# Nanobody substitutions against FliW

The target is the flagellar assembly factor FliW from Bacillota.

Target sequence: MIVETRRFGSLEIEEKDIIFIVGGMLGFEDKNKYILLDHDQETPFKWLQSIQDPELAFVVMEPFIFYPDYEFDLPEEDVRVLGLAKPEQARVFTVLVVPEDVKKITANLKAPIVINLSNKKGKQVILTDDRYPVKYPLFQAEQGQGGL

Starting nanobody, numbered sequentially along the chain: QVQLQESGGGLVQPGGSLRLSCAASGYTFSIYEMSWVRQAPGEGREWVSYISWNGGTKYYADSVKGRFTIARDNVKNTLYLLMDSLKSDDTAVYYCARNPLRLGRHPKIDNIDVWGQGTQVTVSS

All structures and binding effects here are computed predictions, not laboratory measurements.

## Leucine in place of Arg102, serine in place of His106

The predicted binding verdict on this candidate is much worse. In the starting binder's CDR3, Arg102 forms a salt bridge with target Asp73, and His106 hydrogen-bonds to target Asp69. The candidate has no reliable pose, plausibly because it gives up both partners for this acidic loop.

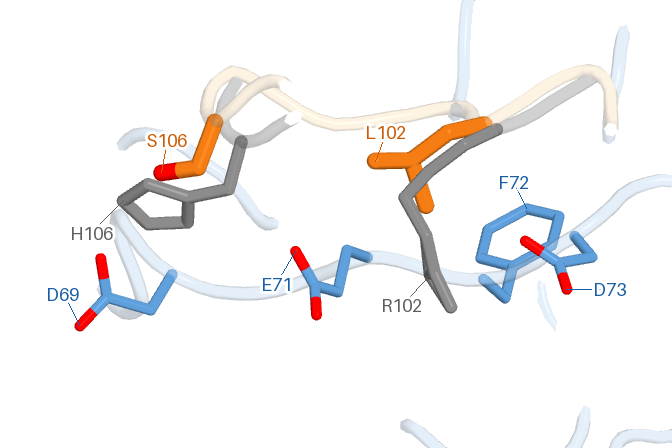
Leu102 and Ser106 near target Asp69, Glu71 and Asp73, with old side chains gray, new ones orange and target residues blue. Throughout, dashed lines are the polar contacts of just the one model drawn; the text counts only contacts that most of the models share.

## Arginine in place of Gly26, proline in place of Leu101

This binder is a weaker predicted hit than the running best and cannot be placed with confidence. Gly26 only grazes the target, whereas Leu101 packs against target Val79 and Pro87 and shares a backbone hydrogen bond with target Leu74. Proline restricts the backbone and lacks an amide hydrogen, so it may disrupt that pairing.

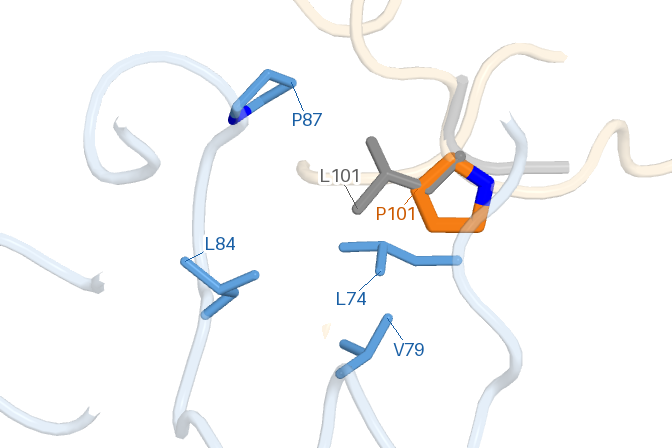
Proline in place of Leu101, near target Leu74, Val79 and Pro87.

## Methionine in place of Leu103, proline in place of Arg105

The binding outlook is likely positive, and this candidate becomes the running best. Met103 keeps the backbone bond to target Phe72 but loses leucine's packing against target Leu74 and Val114. Pro105 rests on target Phe64, where arginine only brushed target Pro68. That nonpolar contact may outweigh the losses, which include binder His106's hold on target Asp69, but neither substitution is tested alone.

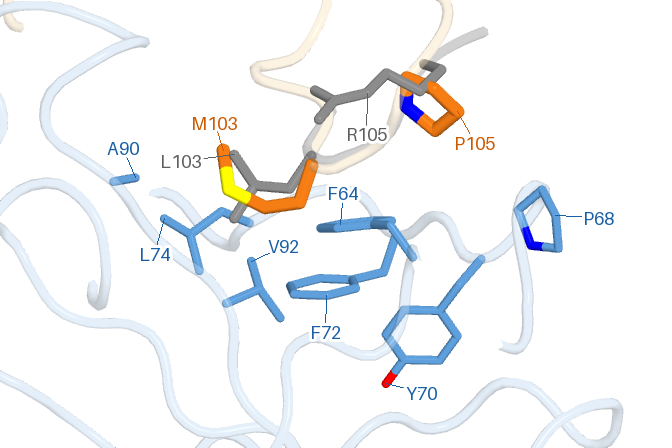
Met103 and Pro105 near target Phe64, Phe72, Ala90 and Val92.

## Tyrosine in place of Trp53, tryptophan in place of Arg102

With this pair in the binder, predicted binding worsens sharply. Trp53 in CDR2 covers target Lys86, Pro87 and Glu88, while Arg102 now bridges both target Glu71 and Asp73. A neutral indole cannot replace those salt bridges, which may be why no dependable pose emerges.

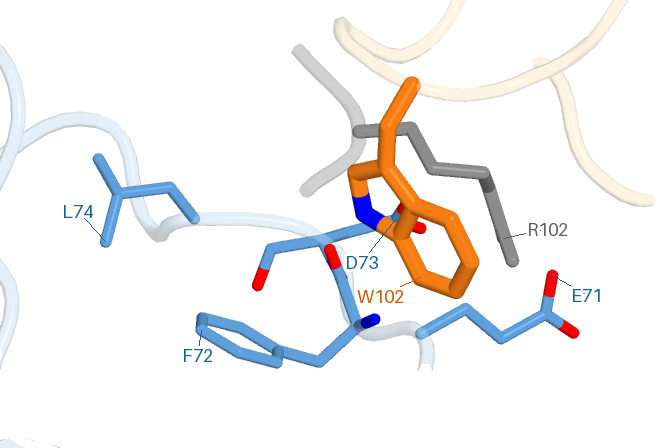
Trp102, overlaid on the earlier pose, near target Glu71 and Asp73.

## Tyrosine in place of Arg102, valine in place of Gly104

This binder is modelled as a far weaker hit than the running best, with uncertain placement. The charge facing target Glu71 and Asp73 is again removed. Gly104 lies lightly against target Phe64, Tyr70 and Glu71, where a branched valine could also crowd the loop.

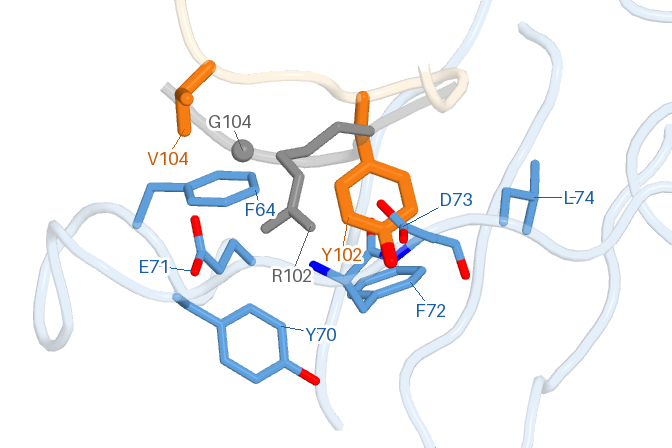
Tyr102 and Val104, overlaid on the earlier pose, near target Phe64, Glu71 and Asp73.

## Aspartate in place of Glu33, threonine in place of Lys58

The computed binding outlook is positive, and both substitutions carry forward. Neither position, in CDR1 and CDR2 respectively, touches the target consistently before or after, so contacts do not explain the gain.

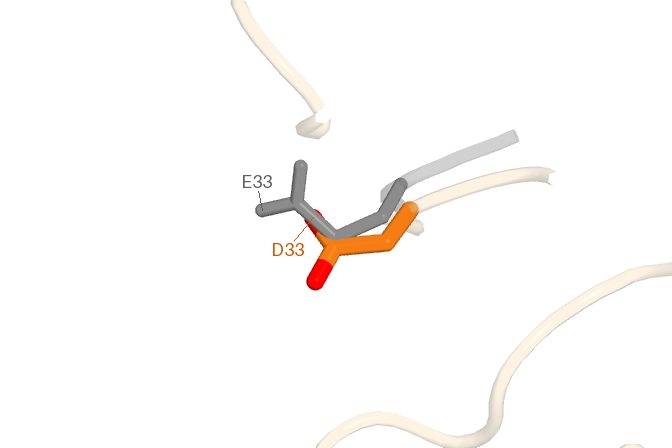
Aspartate in place of Glu33, with no target residue close enough to draw.

## Glycine in place of Pro105, arginine in place of Lys108

The predicted binding verdict is steady, and the running best stays. Gly105 gives up proline's packing against target Phe64. Unlike the unengaged lysine, Arg108 forms a salt bridge with target Glu71, but it also approaches the like charge of target Arg131. These effects may cancel.

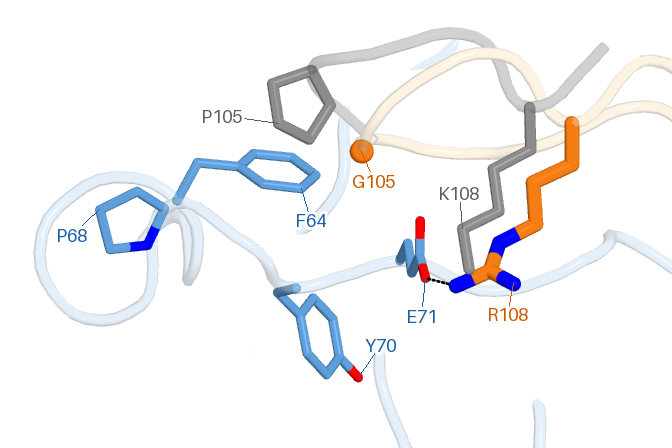
Gly105 and Arg108 near target Phe64, Tyr70 and Glu71.

## Leucine in place of Arg102, isoleucine in place of Met103

This binder is expected to be a weaker hit than the running best. Leu102 trades two salt bridges for packing against target Phe72. Ile103 keeps the backbone bond but no longer reaches target Ala90 and Val92, perhaps because its bulk branches close to the backbone.

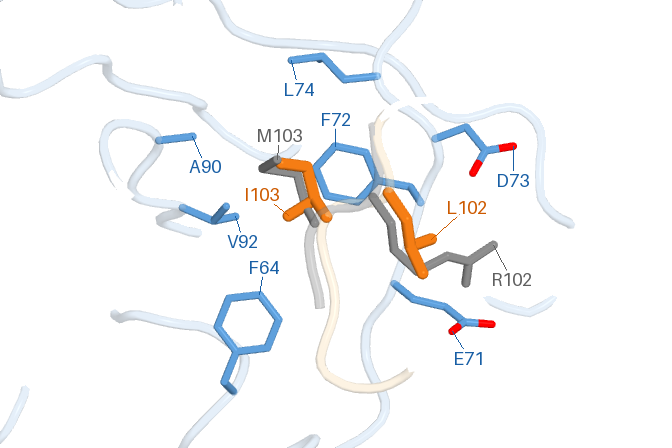
Leu102 and Ile103 near target Glu71, Phe72, Asp73 and Val92.

## Proline in place of Arg102, leucine in place of Pro105

The binding outlook is likely very negative, and no convincing complex forms in the prediction. Pro102 removes the charge pairing with target Glu71 and Asp73 and may distort the neighboring backbone bonds. Leu105 replaces the rigid ring that lay against target Phe64.

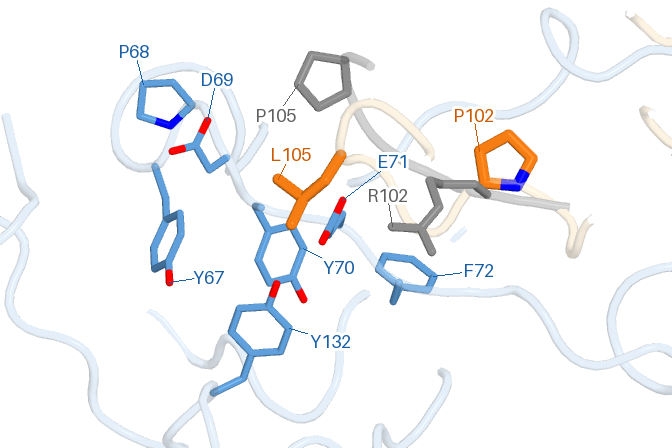
Pro102 and Leu105, overlaid on the earlier pose, near target Asp69, Tyr70 and Glu71.

## Leucine in place of Ile31, tyrosine in place of Trp53

With this pair, predicted binding holds steady, and neither substitution is kept. Leu31 covers the same target stretch as isoleucine, Leu84 through Pro87. Tyr53 loses contact with target Lys86 but adds a hydrogen bond to target Glu88. This tolerance suggests that Trp102 was the main liability when it accompanied Tyr53.

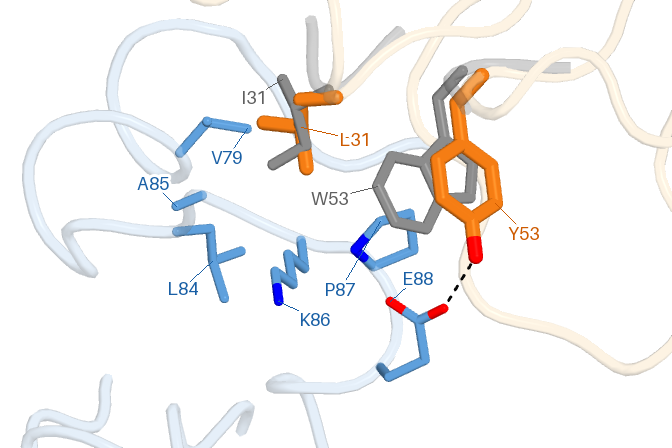
Leu31 and Tyr53 near target Leu84 through Glu88.

## Aspartate in place of Ile31, asparagine in place of Lys108

This binder is a much weaker predicted hit than the running best and lacks a settled pose. Lys108 has no regular target contact, so the likelier cause is a carboxylate replacing Ile31's nonpolar packing against target Leu84 through Pro87.

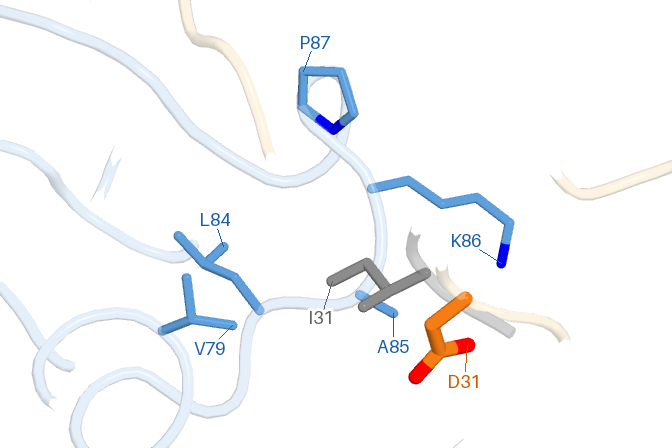
Aspartate in place of Ile31, near target Val79, Leu84 and Pro87.

## Methionine in place of Ile31, tryptophan in place of Tyr32

The modelled binding outlook is strongly negative. Both new side chains reach target Val79, but Trp32 loses tyrosine's hydrogen bond to target Glu76. Binder Leu101 also leaves target Pro87, and Met103 leaves target Ala90 and Val92. A bulkier CDR1 may gain local packing at the cost of seating CDR3.

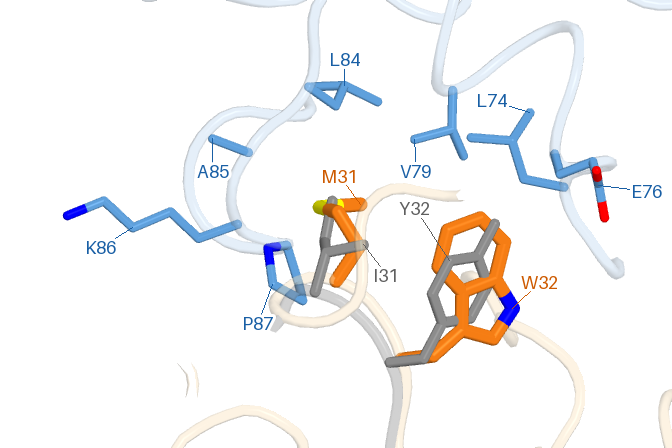
Met31 and Trp32 near target Glu76, Val79 and Pro87.

## Arginine in place of Tyr32, isoleucine in place of Met103

The predicted binding verdict is worse. Arg32 turns the hydrogen bond with target Glu76 into a salt bridge, while Ile103 again loses target Ala90 and Val92. The added charge pair apparently does not make up for the shallower packing.

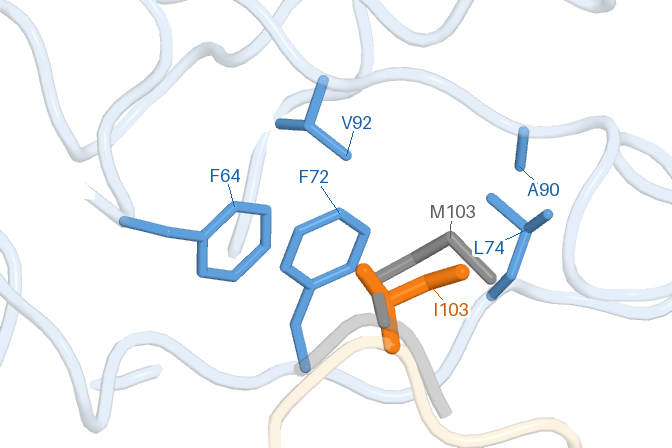
Isoleucine in place of Met103, near target Phe72, Ala90 and Val92.

## Leucine in place of Met103, serine in place of Lys108

This binder is a stronger predicted hit than the running best and replaces it. Leu103 keeps methionine's contacts and adds target Val114, suggesting a fuller fit in the hydrophobic pocket. Ser108 only skims target Asp73, where lysine had no lasting contact. Binder Pro105 and His106 also gain packing against target Asp69, and neither substitution can take sole credit.

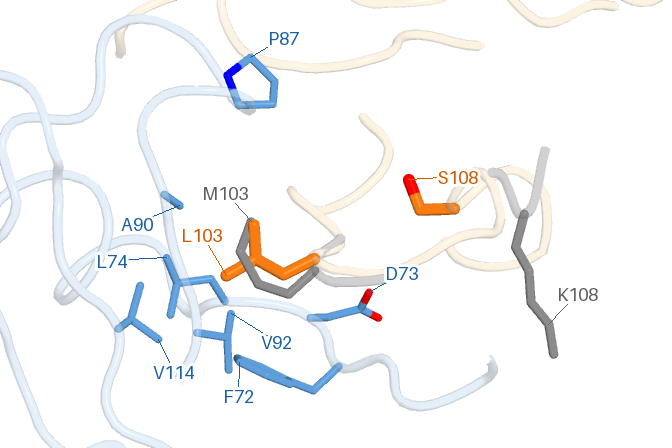
Leu103 and Ser108 near target Phe72, Asp73, Val92 and Val114.

## Tyrosine in place of Arg102, methionine in place of Leu103

The binding outlook is likely very negative, with no trustworthy pose. Met103 served in earlier running bests despite missing target Val114, so suspicion falls on the loss of Arg102's salt bridges to target Glu71 and Asp73.

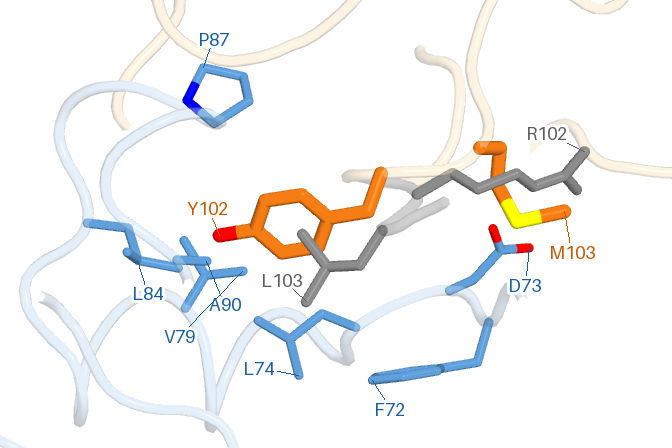
Tyr102 and Met103, overlaid on the earlier pose, near target Phe72, Asp73 and Ala90.

## Tyrosine in place of both Ile31 and Leu103

With these tyrosines in the binder, predicted binding worsens greatly. Tyr31 retains only target Ala85, and Tyr103 keeps its backbone bond but loses target Ala90 and Val114. Binder Trp53 comes away from target Pro87 and Glu88, and binder Asp113 nears the like-charged target Glu76. The rings may be too large for these sites, shifting the interface.

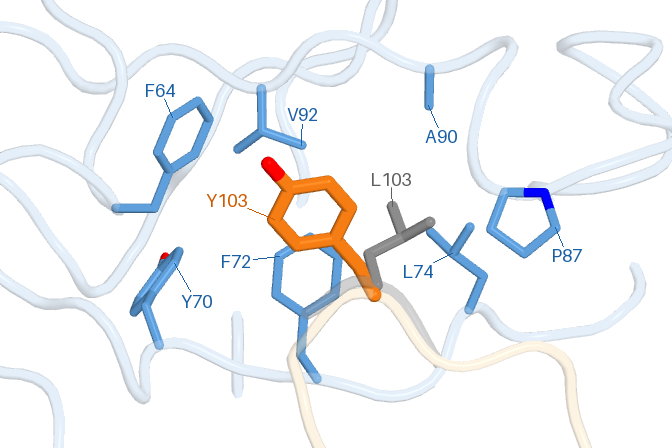
Tyrosine in place of Leu103, near target Phe72, Ala90 and Val92.

## The resulting design

The best design overall is the candidate that brings in Leu103 and Ser108, and its predicted binding is far better than the start's. It differs from the start by Asp33, Thr58, Pro105 and Ser108.

Final sequence: QVQLQESGGGLVQPGGSLRLSCAASGYTFSIYDMSWVRQAPGEGREWVSYISWNGGTTYYADSVKGRFTIARDNVKNTLYLLMDSLKSDDTAVYYCARNPLRLGPHPSIDNIDVWGQGTQVTVSS

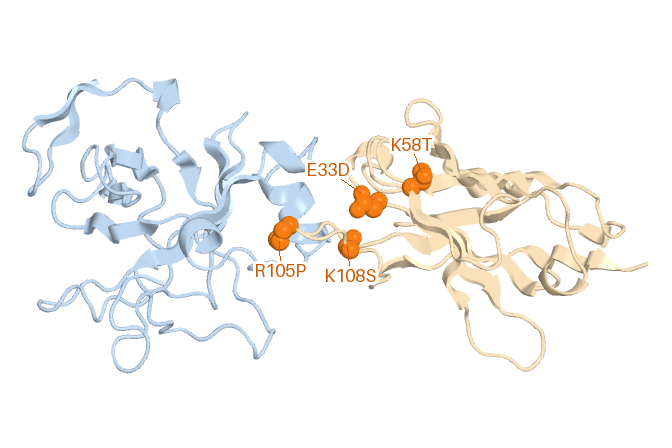
The final complex, with the target pale blue, the binder pale orange and side chains that differ from the start as orange spheres.

## What FliW wants from a binder

The predictions favor a CDR3 whose Leu101 and Leu103 pair backbone to backbone with target Leu74 and Phe72. Between them, Arg102 supplies a positive charge for target Glu71 and Asp73. Every candidate replacing it fares worse, though always alongside a second substitution. At binder position 103, leucine appears best suited to the pocket of target Phe72, Ala90, Val92 and Val114, with methionine workable.

Around this core, the predictions favor isoleucine or leucine at binder position 31 and tryptophan or tyrosine at 53, together covering target Leu84 through Glu88. Binder Tyr32 and Arg98 provide polar partners for target Glu76.

On the evidence of paired substitutions, the binder should avoid an uncharged residue at 102, proline at 101, isoleucine or tyrosine at 103, aspartate at 31, and added aromatic bulk at 31 or 32.